User: The target is an HTH lysR-type domain-containing protein from Lachnospiraceae.

Target sequence: MKYDDMEVKISIRIFKGEKAFGPGIAELLENIDRDGSLHKAAKSMNIAYSKAWKILKESEKALGFELVLGKRGGVSGGGSLLSDEGREILLKYREFEKRVKYETEKIFNDIF

Starting minibinder: DLDDGEPLASPEQDRRMEHVQSLVEAGRIDDARTAARALIVWVKEQGESPVGMEMARTVLRRL

Here is the predicted structure of the unmutated complex.
Amino acid sequence: MKYDDMEVKISIRIFKGEKAFGPGIAELLENIDRDGSLHKAAKSMNIAYSKAWKILKESEKALGFELVLGKRGGVSGGGSLLSDEGREILLKYREFEKRVKYETEKIFNDIF
Amino acid sequence: DLDDGEPLASPEQDRRMEHVQSLVEAGRIDDARTAARALIVWVKEQGESPVGMEMARTVLRRL
């Protein structure tokens, strides 16, 4: 009827003064963890390297700790890996997001 | 986050930033320094977003 075929979508952004964490940085960190470098992660997400780099640095600045550590290049080349803090906040964010999305859908279906 | 606004930099600035990073990843340190310095000069001359200069300076500090 009037509200049939509607669905709810949400985007959760966490602030620490400034925007500190959200869906974009979460996806970026997951891709860095998978691909081993910021450059490759940006390519796989079809975003400009400059945007990926700035999103990462702004999140780290707001949080007050590094999310990604650089590896120095050598014969095998360099890369990137998640810091322990970066892995921890990523896992916490995804768990929080999952639980909020579940409840949001229940509330939406009750009201609409 | 990823879709929260206008592009930070021109396609050319992005290509130059990617080039610096690829040299770092290849272990070509002297070439990476040269490219990073060139990127700083180029961004200043274009009057674009400073993101490439920020990245290049970060690379130079770590190399």
């Amino acid at each position: 009827m009037k509200y049939d075929d509607m669905e709810v979508k949400i985007s959760i952004r966490i602030f620490k003064g400034e925007k500190a964490f959200g869906p974009g940085i979460a996806e970026l960190l997951e891709n860095i963890d998978r691909d081993g470098s910021l450059h490759k992660a940006a390519k796989s997400m079809n975003i400009a390297y400059s945007k990926a780099w700035k999103i990462l640095k702004e999140s780290e600045k707001a949080l007050g700790f590094e999310l990604v550590l650089g590896k120095r290049g050598g014969v095998s080349g360099g890369g990137s890996l998640l810091s322990d803090e970066g892995r921890e906040i990523l896992l916490k964010y995804r768990e929080f997001e999952k639980r909020v999305k579940y409840e949001t859908e229940k509330i939406f279906n009750d009201i609409f | 986050d990823l879709d929260d606004g206008e592009p930070l930099a021109s396609p050319e600035q992005d290509r130059r930033m990617e080039h610096v990073q690829s040299l770092v990843e290849a272990g070509r340190i002297d070439d990476a320094r040269t490219a990073a310095r060139a990127l700083i000069v180029w961004v200043k001359e274009q009057g674009e977003s400073p993101v490439g200069m920020e990245m290049a300076r970060t690379v130079l500090r770590r190399l």

Model: All structures and binding changes here come from a model's assessment of each variant's interface, so they are computed rather than measured.

User: Leucine 2 to methionine in the binder: good idea or bad idea for binding?

Model: Neither, really. Predicted binding holds steady. The binder's loop residue Leu2 rests against target Gly24, Met45 and Ile47, while methionine finds no lasting contact, so that packing seems dispensable. The starting design remains the baseline.

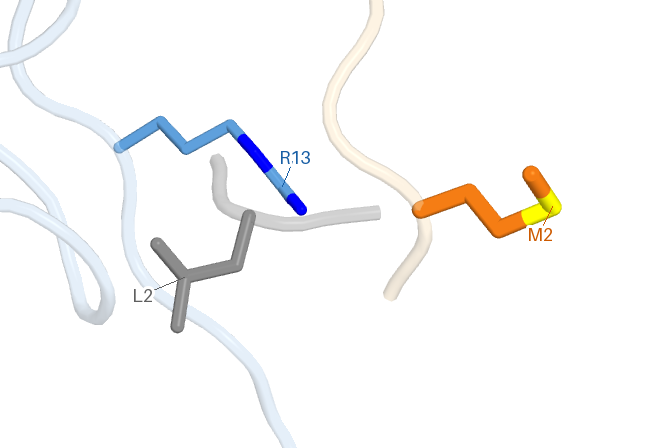
Leucine 2 to methionine, with the old binder overlaid on the new pose: old side chain gray, new orange, target Arg13 blue. Each close-up shows one of several predicted models, with close polar atoms joined by dashes; some don't hold up in repeat predictions, and the text doesn't count them.

User: Do glutamate 18 to histidine and valine 51 to lysine improve on the baseline's affinity?

Model: No, predicted affinity is far poorer, and both are dropped. In the binder, Glu18 (helix 1) meets target His39 and Tyr49, and Val51 (helix 3) meets target Ser50, Trp53 and Lys54. The variant cannot be placed reliably. Repulsion near target Lys54 is plausible, but neither swap is isolated.

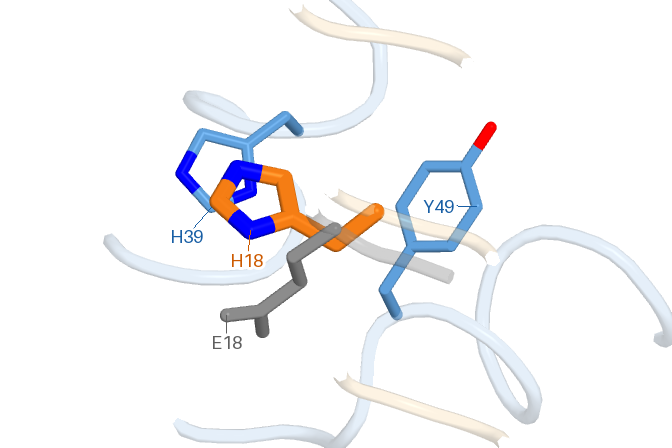
Glutamate 18 to histidine, with target His39 and Tyr49.

User: What happens with alanine 26 to glutamine and glycine 27 to alanine?

Model: Computed affinity holds steady, so the baseline stays. Position 26, ending helix 1, makes no stable contact either way, and the new loop alanine only grazes target Gly77.

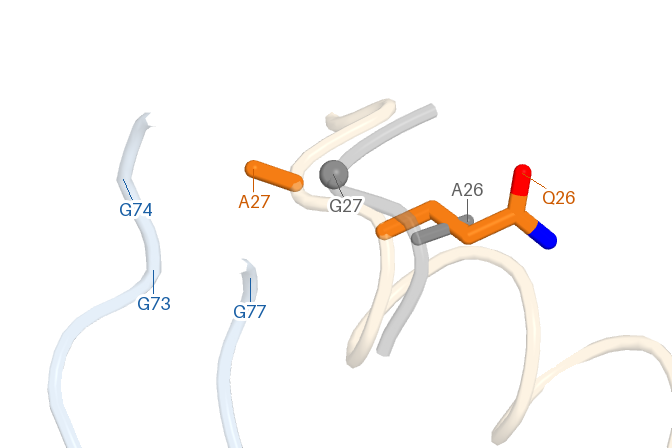
Alanine 26 to glutamine and glycine 27 to alanine, with target Gly73, Gly74 and Gly77.

User: True or false: glutamate 54 to aspartate would boost affinity.

Model: False; predicted affinity stays level, and the swap is not kept. The shorter acid in helix 3 still touches target Trp53 but loses the salt bridge to target Lys54. New contacts, including binder Asp4 pairing with target Lys51, may compensate.

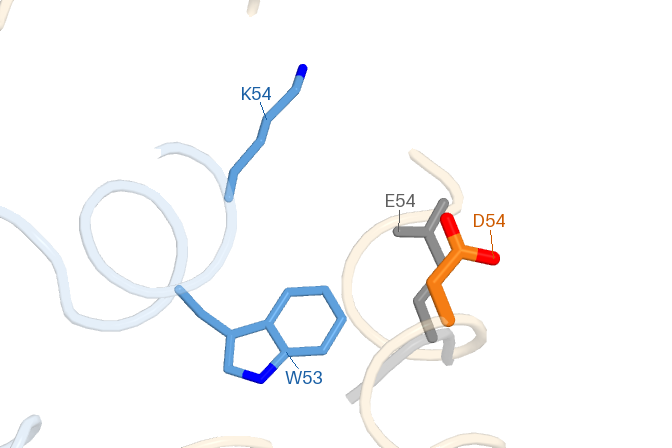
Glutamate 54 to aspartate, with target Trp53 and Lys54.

User: Is glycine 5 to aspartate a good or bad idea?

Model: Neither; modelled binding is similar, so glycine stays. This loop position loses a faint contact with target Lys51, while binder Asp3 gains a salt bridge to target Arg13.

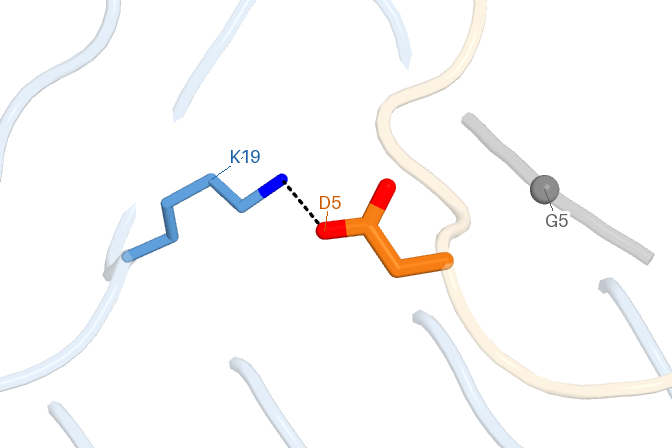
Glycine 5 to aspartate, with target Lys19 and the old binder overlaid on the new pose.

User: Do aspartate 1 to asparagine and glutamate 25 to glutamine give better affinity?

Model: No, expected affinity is much poorer, and both are discarded. The binder's terminal Asp1 lies against target Pro23, and its Glu25 in helix 1 hydrogen-bonds to target Ser37 and, backbone to backbone, Gly78. The variant has no dependable pose. Removing negative charge may hurt against this lysine-rich site, though either swap could be responsible.

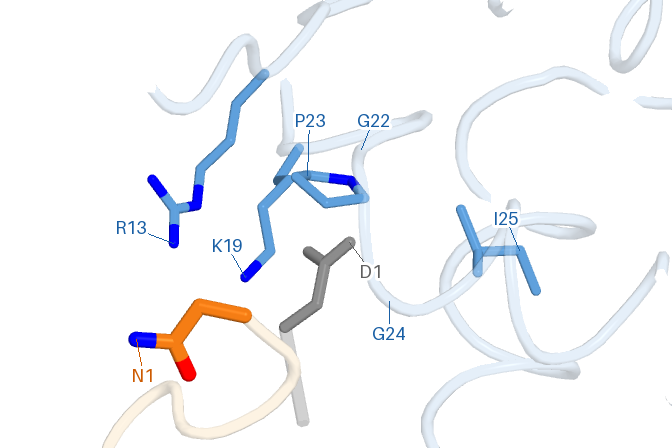
Aspartate 1 to asparagine, overlaid on the earlier pose, with target Gly22, Pro23 and Gly24.

User: What does threonine 58 to glutamate do to affinity?

Model: Predicted affinity rises, making this the baseline. Threonine in helix 3 only brushes target Trp53. The longer, negative glutamate reaches target Lys57 and forms a salt bridge, which probably explains the gain.

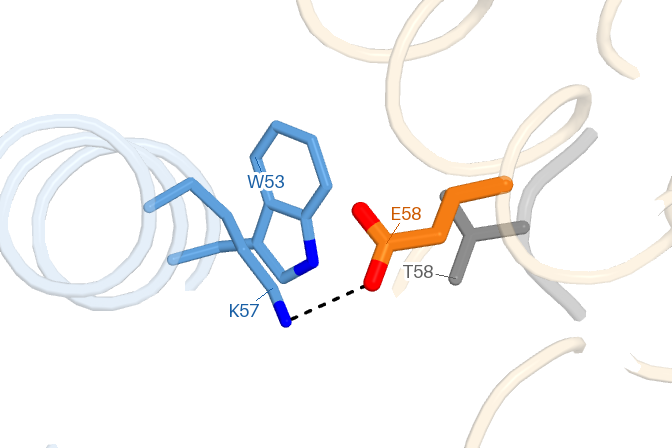
Threonine 58 to glutamate, with target Trp53 and Lys57.

User: True or false: leucine 8 to glutamate plus arginine 62 to lysine would boost affinity.

Model: True, computed affinity goes up, and both carry forward. Loop position 8 gives up its packing against target Lys51 and Lys54. Lysine in helix 3, like arginine, pairs with target Glu66 while sitting near the like-charged target Lys57. These contacts don't explain the improvement.

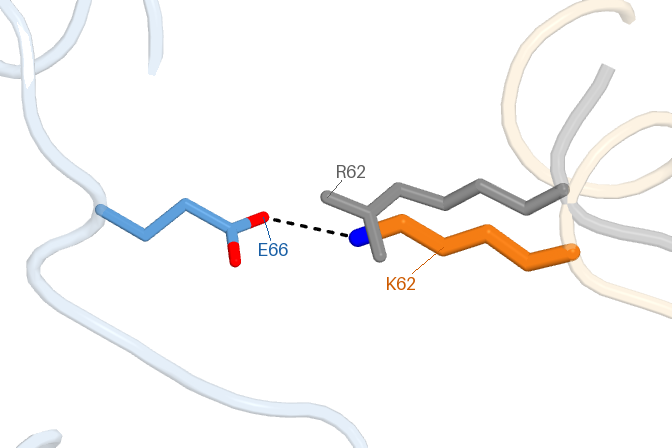
Arginine 62 to lysine, with target Glu66.

User: Glutamate 18 to valine: good idea or bad idea?

Model: Good idea; predicted affinity rises, and valine joins the baseline. By now glutamate contacts only target Tyr49, whereas valine also meets target His39. A compact nonpolar group likely suits those rings. Binder Met17 also gains packing with target Trp53, and binder Leu2 a backbone hydrogen bond to target Lys51.

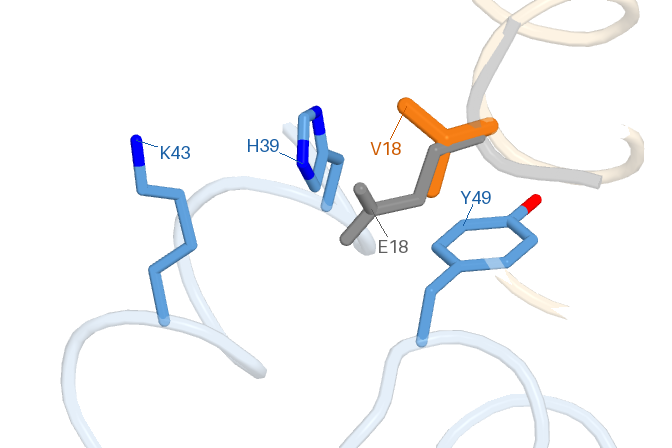
Glutamate 18 to valine, with target His39, Lys43 and Tyr49.

User: Do glycine 27 to asparagine and valine 51 to threonine beat the baseline?

Model: No, modelled affinity is about equal, so neither stays. The loop asparagine reaches target Gly73, while the more polar threonine keeps target Trp53 but loses Lys54. Binder Asp1 also leaves target Pro23, so gains and losses may cancel.

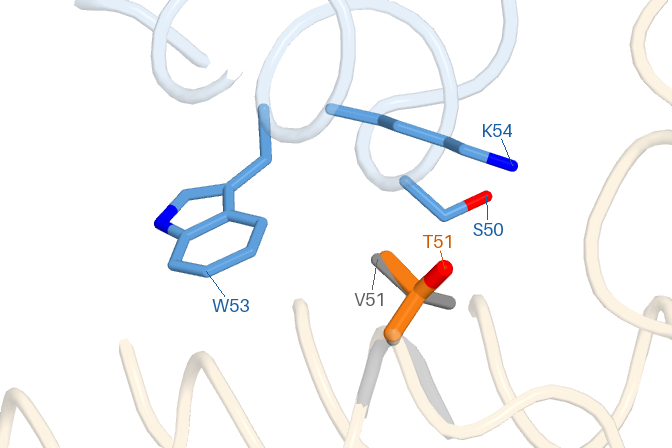
Valine 51 to threonine, with target Ser50, Trp53 and Lys54.

User: What happens when aspartate 3 to tyrosine is introduced?

Model: Expected affinity holds steady, as does the baseline. The loop aspartate hardly reaches target Lys51, while the larger ring lies against both it and Ile47. Perhaps offsetting that, binder Asp1 and Asp14 lose packing with target Pro23 and Ala48, respectively.

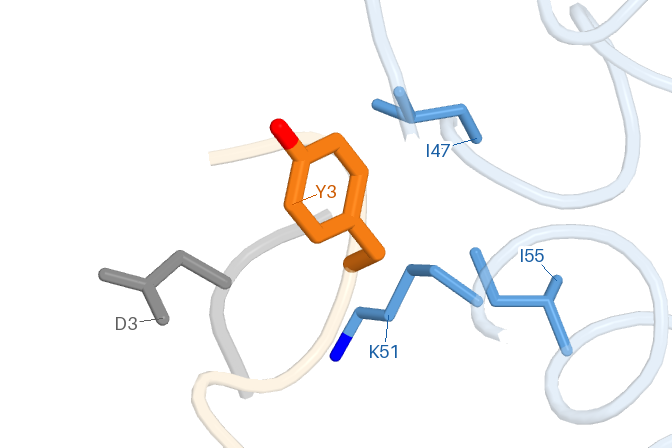
Aspartate 3 to tyrosine, with target Ile47, Lys51 and Ile55 and the old binder overlaid on the new pose.

User: True or false: glutamate 8 to arginine with valine 24 to tryptophan would raise affinity.

Model: False; predicted affinity goes down, and both are dropped. Position 8 trades a glancing contact with target Lys51 for one with Ala48. In helix 1, valine has no steady partner, while tryptophan leans on target Arg72. Added positive charge or bulk might hurt, but the contacts don't settle it.

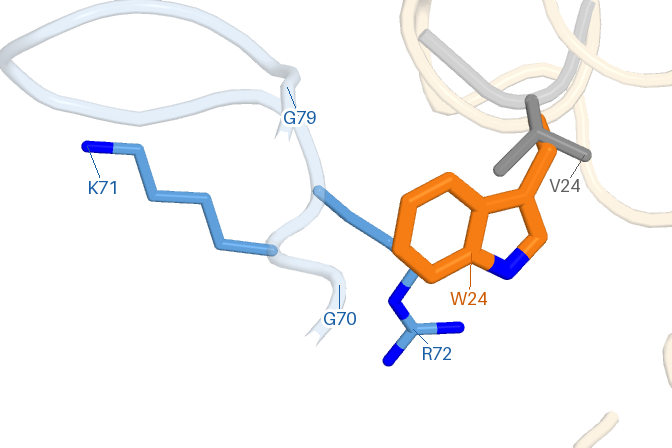
Valine 24 to tryptophan, with target Gly70, Lys71, Arg72 and Gly79.

User: Is isoleucine 29 to threonine good or bad for binding?

Model: Neither; computed binding is about the same, so isoleucine stays. Neither residue engages the target from helix 2, though binder Asp1 loses its contact with target Pro23.

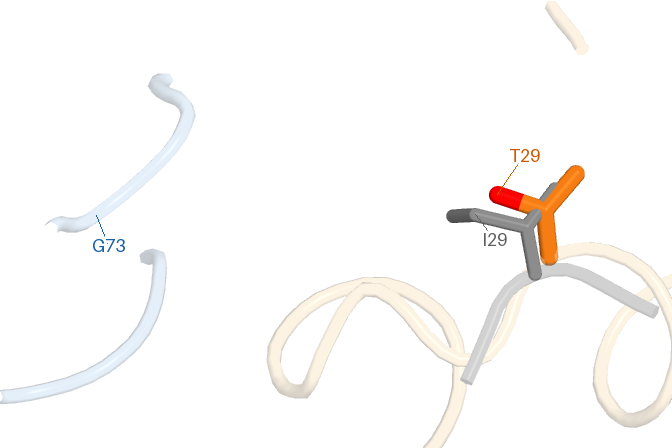
Isoleucine 29 to threonine, with target Gly73.

User: Do alanine 9 to valine and glutamine 21 to alanine give better affinity?

Model: Yes, predicted affinity is better, and both enter the baseline. The loop valine settles against target Ser50, which alanine only skims, and the shortened helix 1 residue still meets target Tyr49. Binder Glu6 gains packing with target Lys54 and binder Glu25 regains its hydrogen bond to target Ser37, although binder Asp14 and Glu25 shed some packing. A closer fit may help, but neither swap can be credited alone.

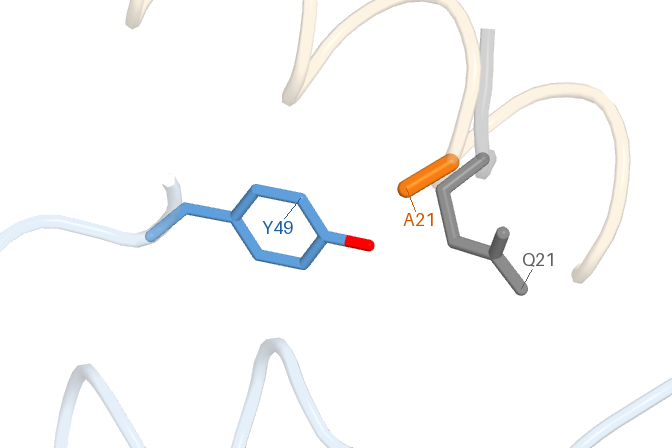
Glutamine 21 to alanine, with target Tyr49.

User: What happens with glutamate 8 to leucine and glutamate 58 to threonine?

Model: Modelled affinity holds steady, so the glutamates stay. In this baseline they form salt bridges with target Lys51 and Lys57, respectively. Leucine instead packs against target Lys51 and Lys54, and threonine grazes target Trp53 and Lys57. Binder Glu54 replaces binder Glu6 in pairing with target Lys54. Alternative contacts apparently cover for the lost bridges.

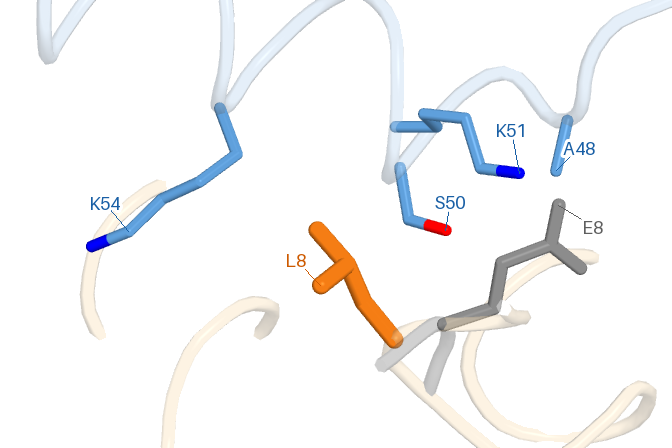
Glutamate 8 to leucine, with target Ala48, Ser50, Lys51 and Lys54.

User: True or false: methionine 17 to histidine and glutamate 25 to tryptophan would boost affinity.

Model: False; predicted affinity falls sharply, and neither is kept. In helix 1, binder Met17 nestles against target Tyr49, Ser50 and Trp53, and binder Glu25 bonds to target Ser37 and Gly78. No reliable pose emerges for the variant. Histidine may fit poorly between the rings, or tryptophan may disrupt the hydrogen bonding.

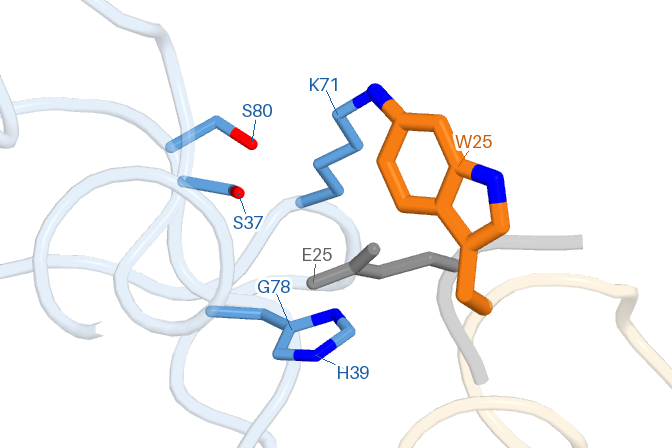
Glutamate 25 to tryptophan, with target Ser37, His39 and Gly78.

User: Leucine 2 to phenylalanine: good idea or bad idea?

Model: Neither; expected binding is level, so leucine stays. It touches target Gly24, Met45, Ile47 and Ile55, whereas phenylalanine keeps only Gly24, again suggesting this packing matters little.

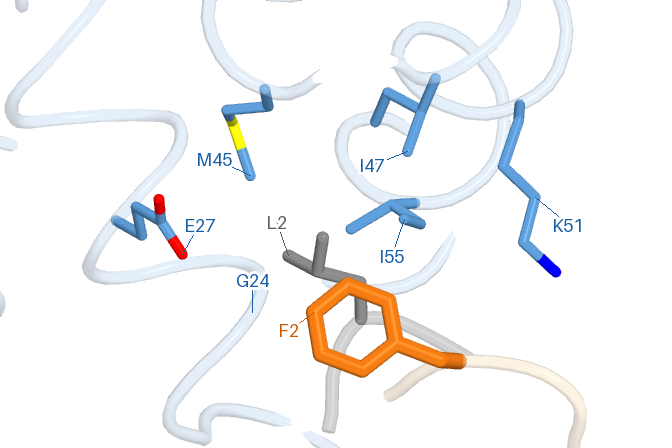
Leucine 2 to phenylalanine, with target Gly24, Met45, Ile47 and Ile55.

User: Which design is best overall, and what does this target want?

Model: The baseline carrying Glu8, Val9, Val18, Ala21, Glu58 and Lys62 is predicted to bind far better than the start, with a confidently modelled interface.

Final sequence: DLDDGEPEVSPEQDRRMVHVASLVEAGRIDDARTAARALIVWVKEQGESPVGMEMAREVLRKL

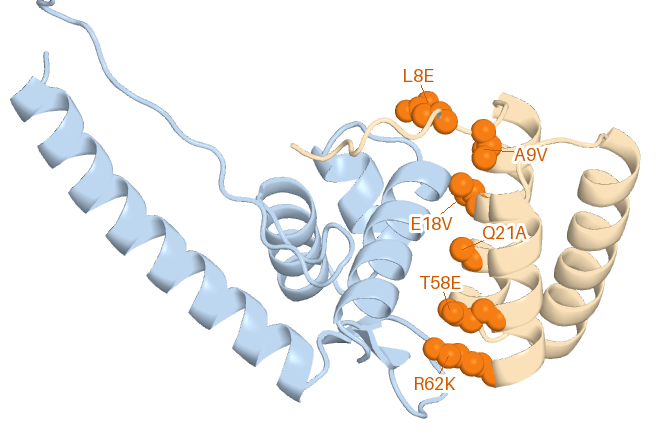
The final complex, with the target pale blue, the binder pale orange and side chains that differ from the start as orange spheres.

The predictions favor nonpolar side chains over target Tyr49 and Trp53, supplied by binder Met17, Val18, Ala21, Val51 and Met55. Of these, only Val18 is supported by a single swap. Around that patch, they favor hydrogen bonds from binder Asp14 to target Tyr49 and Ser50, and from binder Glu25 to target Ser37 and Gly78.

Complementary charges line the edge: binder Glu6, Glu8, Glu58 and Lys62 pair with target Lys54, Lys51, Lys57 and Glu66, respectively. Binder Glu58 helps when introduced, yet later reverts alongside Glu8 at no clear cost. Swaps at binder positions 2, 3, 5, 26, 27 and 29 make little difference.

The predictions disfavor the binder pairs His18 with Lys51, Asn1 with Gln25, His17 with Trp25 and, less severely, Arg8 with Trp24. Individual blame is uncertain, but together they suggest preserving the nonpolar patch and binder Glu25, and being cautious about adding positive charge near the target's lysines.